User: The target is the HMG box domain-containing protein from Echinostoma caproni.

Target sequence: MPRQDTTEPKPKRVQLEMKNYQSKGDDGRSKKRKRDPDAPKKALSAFFLFCQDERPKVRSEHPDWKVSEIAKELGKRWEHCKNKSKYESQAQVEKQRYEKAMAKYKAGKKAKTSD

Starting binder sequence: MSFEELFREIERLLDERGNGFLKKIIREAFKEYDEPTDVLAMFKIYVKNGRFDDEDAEDAIEVLRLLKPFFPDDDEEARRAVERIMRFLRRRLR

Backbone model:
């Protein structure tokens, strides 16, 4: 009797049938906390900047690793990183840009919202 | 729903809350992965090693609430991982 193979595809993923991203005219219920889209973005941490450089290296060195293994390695490399000052300097520059932009934003916001 | 649709819903949430900092972190966590578990692993190390203030922690908890139902019902490990990160964030809020 020939073998009937039962190829099982990957495990079943979440099958939430969310609305298919048709968010045109999202009106209605929104007492959303309005944040000014012109507000400056908060600065990124030195660790985040390090991961942007280092994550591709870890993946290239370990192409078979799961993301959890990559994440653990990134944390470990950061603890032993001899080049932290590079990333801390970059983070400080970004922080200063943020503080300067925030000061301008606050000044401009007062001028605009004279209600 | 797909991970791309989930990603866009998370971005919408963060836009409405005005948190561009967390939005960038989420964008980087989703950028190269198509599984929510991968996002959790990267999100965890960013939370653990990042400088989250109280507003970031509150917004991160809301992101995790959106992410949690995306896992299969029988993936209790992923759901517990979400809850552990949420607990970590709440502890910081005290």
């Amino acid at each position: 009797m020939p073998r009937q193979d039962t190829t099982e595809p990957k495990p079943k993923r979440v099958q939430l049938e969310m609305k298919n991203y048709q968010s045109k005219g999202d009106d209605g219920r929104s007492k959303k906390r309005k944040r000014d889209p012109d507000a400056p973005k908060k600065a990124l941490s030195a660790f985040f900047l390090f991961c942007q450089d280092e994550r591709p290296k870890v993946r290239s060195e370990h192409p078979d690793w799961k993301v959890s293994e990559i994440a653990k390695e990134l944390g470990k490399r950061w603890e032993h990183c001899k080049n932290k000052s590079k990333y801390e300097s970059q983070a400080q520059v970004e922080k200063q840009r943020y503080e300067k932009a925030m000061a301008k934003y606050k000044a401009g916001k007062k001028a605009k919202t004279s209600d | 729903m797909s991970f791309e649709e989930l990603f866009r819903e998370i971005e919408r949430l963060l836009d409405e809350r005005g948190n561009g900092f967390l939005k960038k972190i989420i964008r980087e966590a989703f950028k190269e992965y198509d599984e929510p578990t991968d996002v959790l692993a990267m999100f965890k190390i960013y939370v653990k090693n990042g400088r989250f203030d109280d507003e970031d922690a509150e917004d991160a908890i809301e992101v995790l609430r959106l992410l949690k139902p995306f896992f299969p019902d029988d993936d209790e490990e992923a759901r517990r991982a979400v809850e552990r990160i949420m607990r970590f964030l709440r502890r910081r809020l005290r």

Expert: Every structure and every effect on binding here is a computational prediction, not a measurement.

User: The binder's Met42, in helix 3, has no contacts to go by, since the starting design has no reliable pose. Does aspartate in place of Met42 give better affinity?

Expert: No, predicted affinity is poorer, so the starting design remains the running best. This mutant cannot be placed reliably either, which leaves the result unexplained.

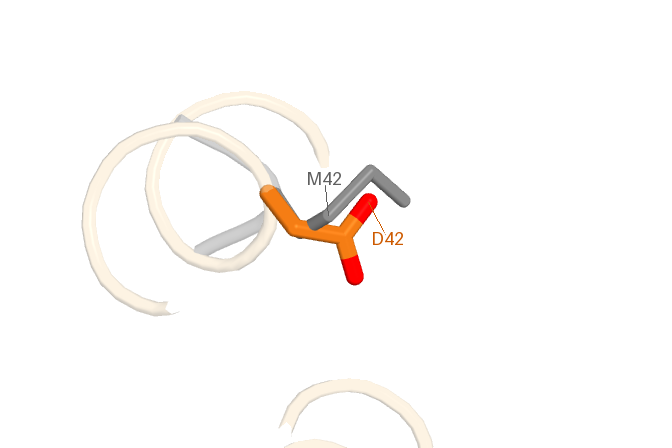
Aspartate in place of Met42, with the old binder laid onto the new pose and the old side chain gray, the new orange; target residues, otherwise blue, are too distant to appear. Each close-up shows one of several predicted models, with close polar atoms joined by dashes; the discussion ignores those that don't recur across predictions.

User: How is the thermodynamic favourability of binding affected by serine in place of Asp53, a binder loop residue with no assignable contacts?

Expert: It is predicted to go down, and Asp53 stays. The pose is still uncertain, though losing a negative charge may be costly against so basic a target.

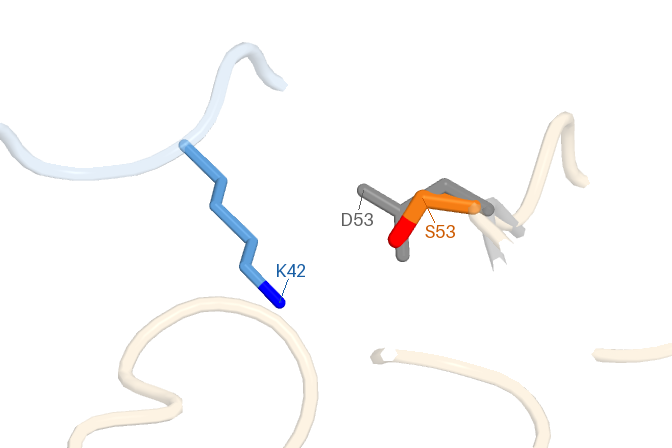
Serine in place of Asp53, with the target's Lys42 and the old binder laid onto the new pose.

User: Would you expect tryptophan in place of Tyr46, in binder helix 3 and also without known partners, to help engage the target?

Expert: No, it should hinder engagement, so the running best is unchanged. No dependable pose emerges to show why the larger ring does worse.

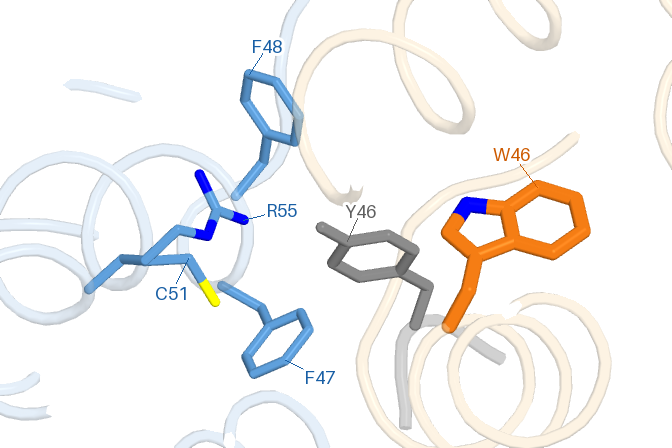
Tryptophan in place of Tyr46, with the target's Phe47, Phe48, Cys51 and Arg55.

User: At that same position, does phenylalanine in place of Tyr46 give better affinity than the running best has?

Expert: Yes, predicted affinity is better, and this mutant becomes the running best. A credible pose appears, with Phe46 nestled against the target's Phe47, Phe48 and Cys51. This nonpolar patch probably suits a plain aromatic ring better than tyrosine's hydroxyl, which is costly to bury, or tryptophan's bulk.

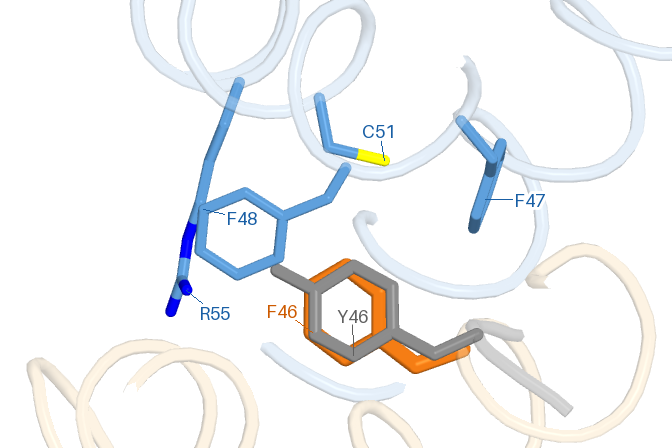
Phenylalanine in place of Tyr46, with the target's Phe47, Phe48, Cys51 and Arg55.

User: Asn49, in binder helix 3, rests against the target's Phe47 and Trp78. What does lysine in place of Asn49 do to the favourability of binding?

Expert: It goes down in the prediction, so Asn49 is kept. The pose becomes uncertain again, perhaps because a long, charged side chain fits poorly against those rings.

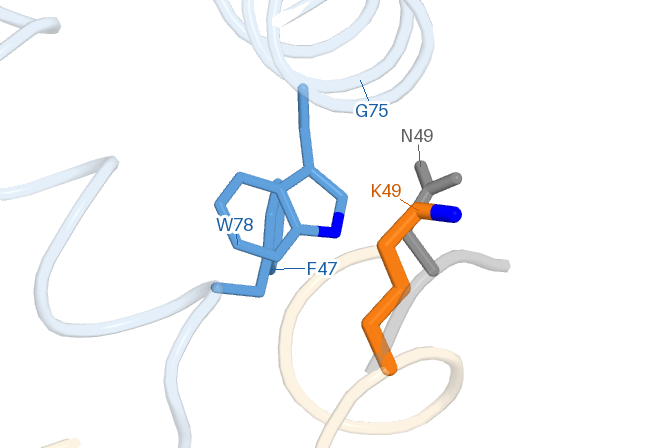
Lysine in place of Asn49, with the target's Phe47, Gly75 and Trp78.

User: Gly50, in a binder loop, grazes the target's Ser45 and Phe47. Should serine in place of Gly50 help engagement?

Expert: Yes, it is expected to help greatly, and it joins Phe46 in the running best. Ser50 itself only brushes the target's Ser45, but the binder repositions, bringing its Phe7, Arg27 and Tyr33 against the target's Leu16, Met18 and Val14, respectively. Serine is less flexible than glycine, so it may act indirectly by shaping the loop.

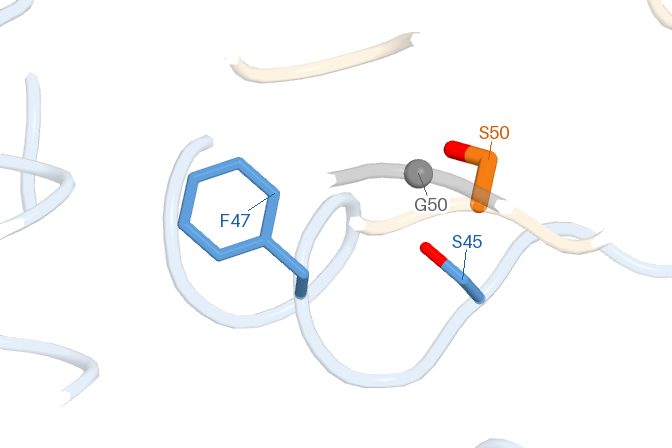
Serine in place of Gly50, with the target's Ser45 and Phe47.

User: Arg17, in binder helix 1, just reaches the target's Arg35. Does aspartate in place of Arg17 improve affinity?

Expert: No, computed affinity is far poorer, and Arg17 stays. The mutant has no trustworthy pose, although an acid near arginine might look attractive. The faint original contact does not explain so large a loss.

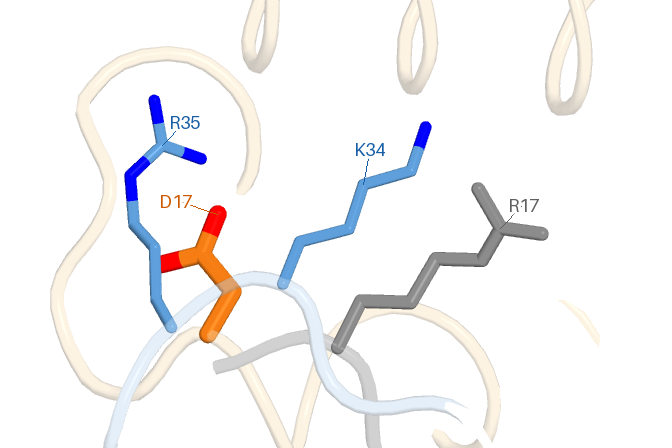
Aspartate in place of Arg17, laid onto the earlier design's pose, with the target's Lys34 and Arg35.

User: The binder's Phe46 lies against the target's Phe47, Phe48 and Cys51. How does the favourability of binding respond to glutamine in place of Phe46?

Expert: It is predicted to fall steeply, so Phe46 is retained. Gln46 still meets both target rings but loses Cys51. The binder also moves, gaining contacts with the target's Ser45 and Val67 while giving up contacts with Leu16 and Met18 and a hydrogen bond to Arg55. Alongside tyrosine and tryptophan, this suggests the position needs a wholly nonpolar side chain of moderate size.

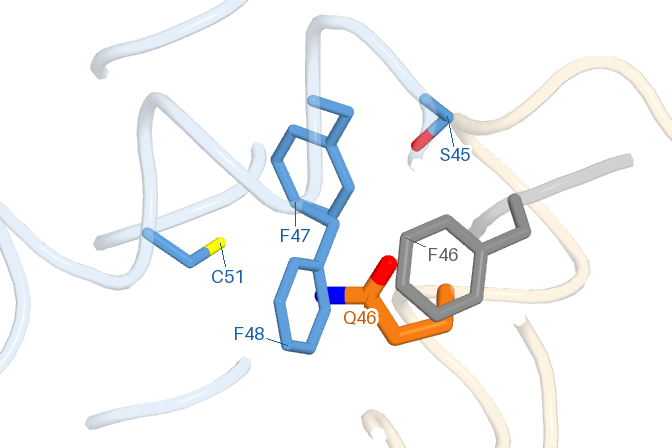
Glutamine in place of Phe46, with the target's Ser45, Phe47, Phe48 and Cys51.

User: Ile45, in binder helix 3, presses against the target's Phe47, Ala71 and Leu74. Would you expect alanine in place of Ile45 to help engagement?

Expert: No, it should hinder engagement severely, and it is dropped. Ala45 reaches only the target's Phe47, probably leaving a gap where isoleucine fills the hydrophobic space beside Ala71 and Leu74.

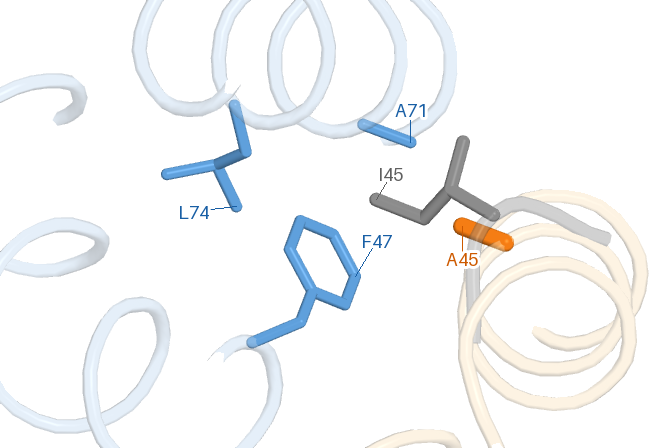
Alanine in place of Ile45, with the target's Phe47, Ala71 and Leu74.

User: Phe52, in a binder loop, makes no consistent contact with the target. Does aspartate in place of Phe52 give better affinity?

Expert: No, modelled affinity is much poorer, so the running best stands. The binder can no longer be placed with confidence. Target contacts do not account for this; the ring may support the binder's own fold.

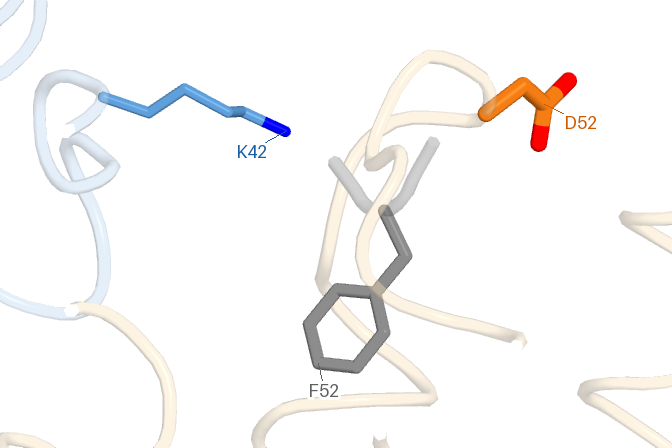
Aspartate in place of Phe52, laid onto the earlier design's pose, with the target's Lys42.

User: Tyr33, in a binder loop, touches the target's Val14 and Leu16 and shares a backbone-to-backbone hydrogen bond with Val14. How does phenylalanine in place of Tyr33 affect the favourability of binding?

Expert: It is computed to go down, and Tyr33 stays. Phe33 preserves those interactions, while the binder's Phe30 gains the target's Leu16 and the binder's Phe21 loses the target's Leu44. The hydroxyl seems useful here, but the local contacts do not show why.

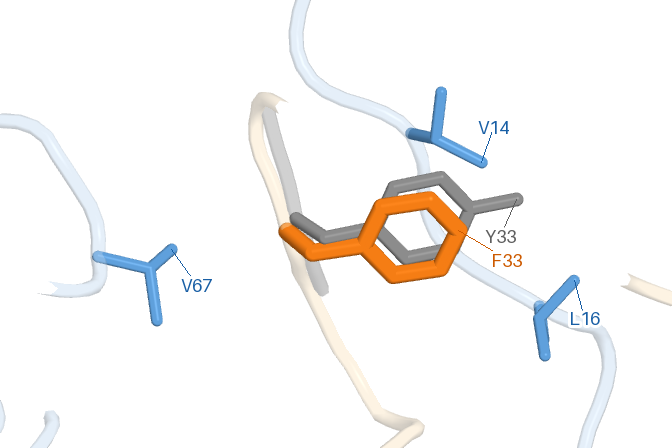
Phenylalanine in place of Tyr33, with the target's Val14, Leu16 and Val67.

User: Arg27, in binder helix 2, leans on the target's Met18. Should lysine in place of Arg27 help the binder engage?

Expert: No, it is expected to hinder engagement, so Arg27 remains. Lys27 finds no lasting partner and the pose changes: the binder's Asp34 gains a salt bridge to the target's Arg3, while the binder's Phe21 leaves the target's Leu44. Since the charge is conserved, arginine's reach and flat tip probably matter.

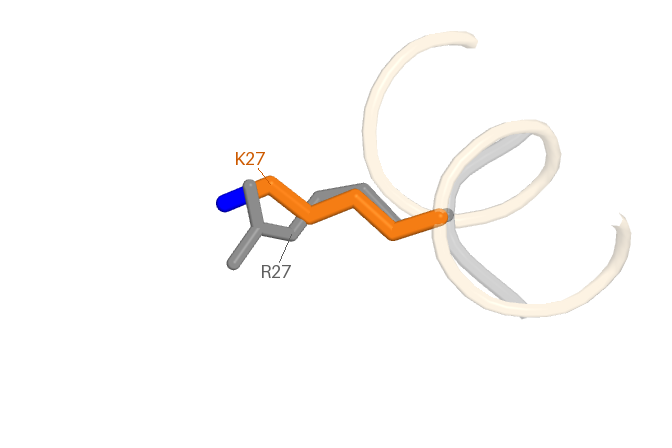
Lysine in place of Arg27, with the old binder laid onto the new pose and no target residue near enough to draw.

User: Glu16, in binder helix 1, skims the target's Ser30 and Arg33. Does glutamine in place of Glu16 improve affinity?

Expert: No, predicted affinity is about equal, and the running best keeps Glu16. Gln16 makes only glancing contact with the target's Lys34, suggesting that this peripheral charge matters little.

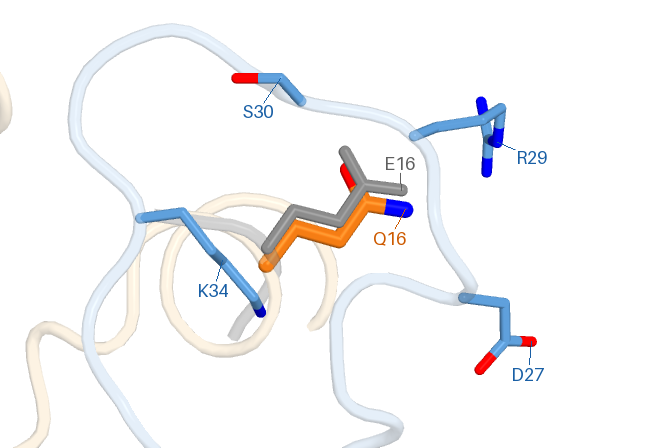
Glutamine in place of Glu16, with the target's Asp27, Arg29, Ser30 and Lys34.

User: Arg51, in a binder loop, has no stable partner on the target. How is the favourability of binding affected by proline in place of Arg51?

Expert: It goes up in the prediction, and Pro51 enters the running best. The proline sits against the target's Ser45 and makes a backbone hydrogen bond to its Lys42, although the binder's Phe21 loses the target's Leu44. Proline may hold the loop in a useful shape, and removing a positive charge near a basic surface could also help.

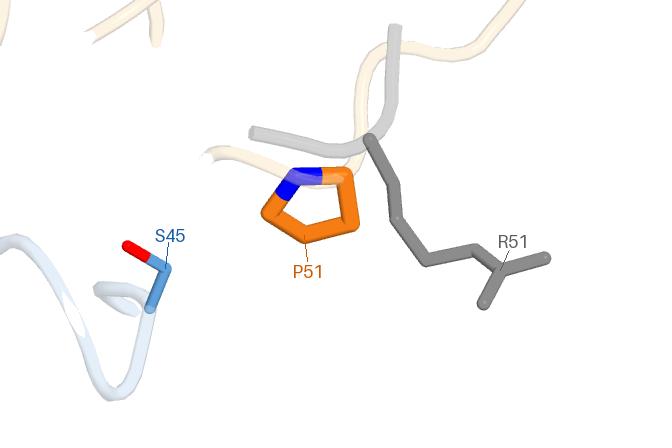
Proline in place of Arg51, with the target's Ser45.

User: Phe21, in binder helix 2, now rests on the target's Lys42 and Ala43. Would you expect tyrosine in place of Phe21 to help engagement?

Expert: No, predicted engagement seems unaffected, so Phe21 stays. Tyr21 meets the same residues, and its hydroxyl is apparently tolerated without adding anything.

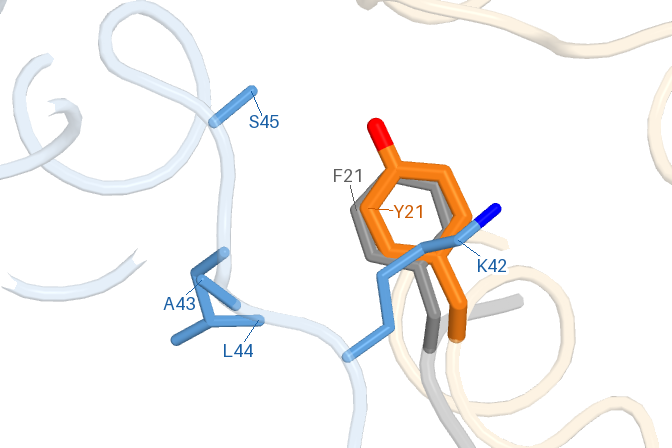
Tyrosine in place of Phe21, with the target's Lys42, Ala43, Leu44 and Ser45.

User: With Ser50 and Pro51 present, the binder's Asn49 still contacts the target's Phe47 and Trp78. Does lysine in place of Asn49 give better affinity in this setting?

Expert: No, predicted affinity is far poorer, and the running best holds. Lys49 keeps the target's Phe47 but loses Trp78. Elsewhere, contacts form with the target's Leu44 and Val67 and a like-charge pairing with its Arg55 disappears, but a hydrogen bond to its Met18 backbone and a contact with Gln15 are lost. Lysine does worse in both settings, suggesting that compact, neutral asparagine fits these rings better.

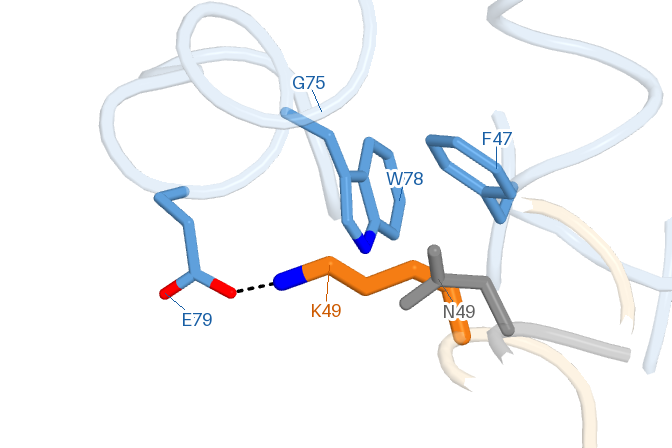
Lysine in place of Asn49, with the target's Phe47, Gly75, Trp78 and Glu79.

User: Which design is best overall?

Expert: The one with phenylalanine in place of Tyr46, serine in place of Gly50 and proline in place of Arg51. It is predicted to bind far better than the start, with a confidently modelled interface.

Its sequence is: MSFEELFREIERLLDERGNGFLKKIIREAFKEYDEPTDVLAMFKIFVKNSPFDDEDAEDAIEVLRLLKPFFPDDDEEARRAVERIMRFLRRRLR

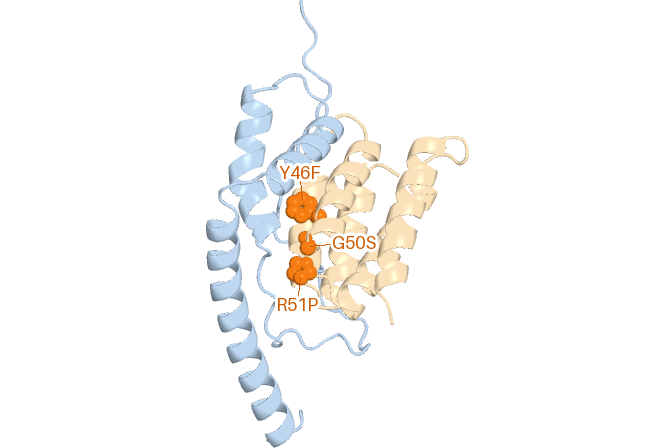
The whole final complex, with the target pale blue, the binder pale orange and the side chains that differ from the start as orange spheres.

User: What does this target want from a binder?

Expert: The predictions favour a hydrophobic face on binder helix 3, where Met42, Ile45 and Phe46 together cover the target's Phe47, Phe48, Cys51, Ala71 and Leu74. They prefer a bulky aliphatic side chain at 45, a plain aromatic ring at 46 and a compact, neutral one at 49 beside the target's Trp78. Serine and proline are favoured at 50 and 51, probably for a firmer loop.

The modelled binder also holds the target's loop from Val14 to Met18 through Phe7, Arg27 and Tyr33, among others. Binder acids meet the target's basic residues: Glu28 and Glu32 pair with Arg55, and Asp53 and Asp56 with Lys42, though most of these pairs are not tested by substitution.

The predictions argue against alanine at binder position 45, polarity or extra bulk at 46, lysine at 49, serine at 53, and aspartate at 17, 42 or 52. Even conservative substitutions are disfavoured at Arg27 and Tyr33, and residues with little target contact, such as the binder's Arg17 and Phe52, are not necessarily free to change.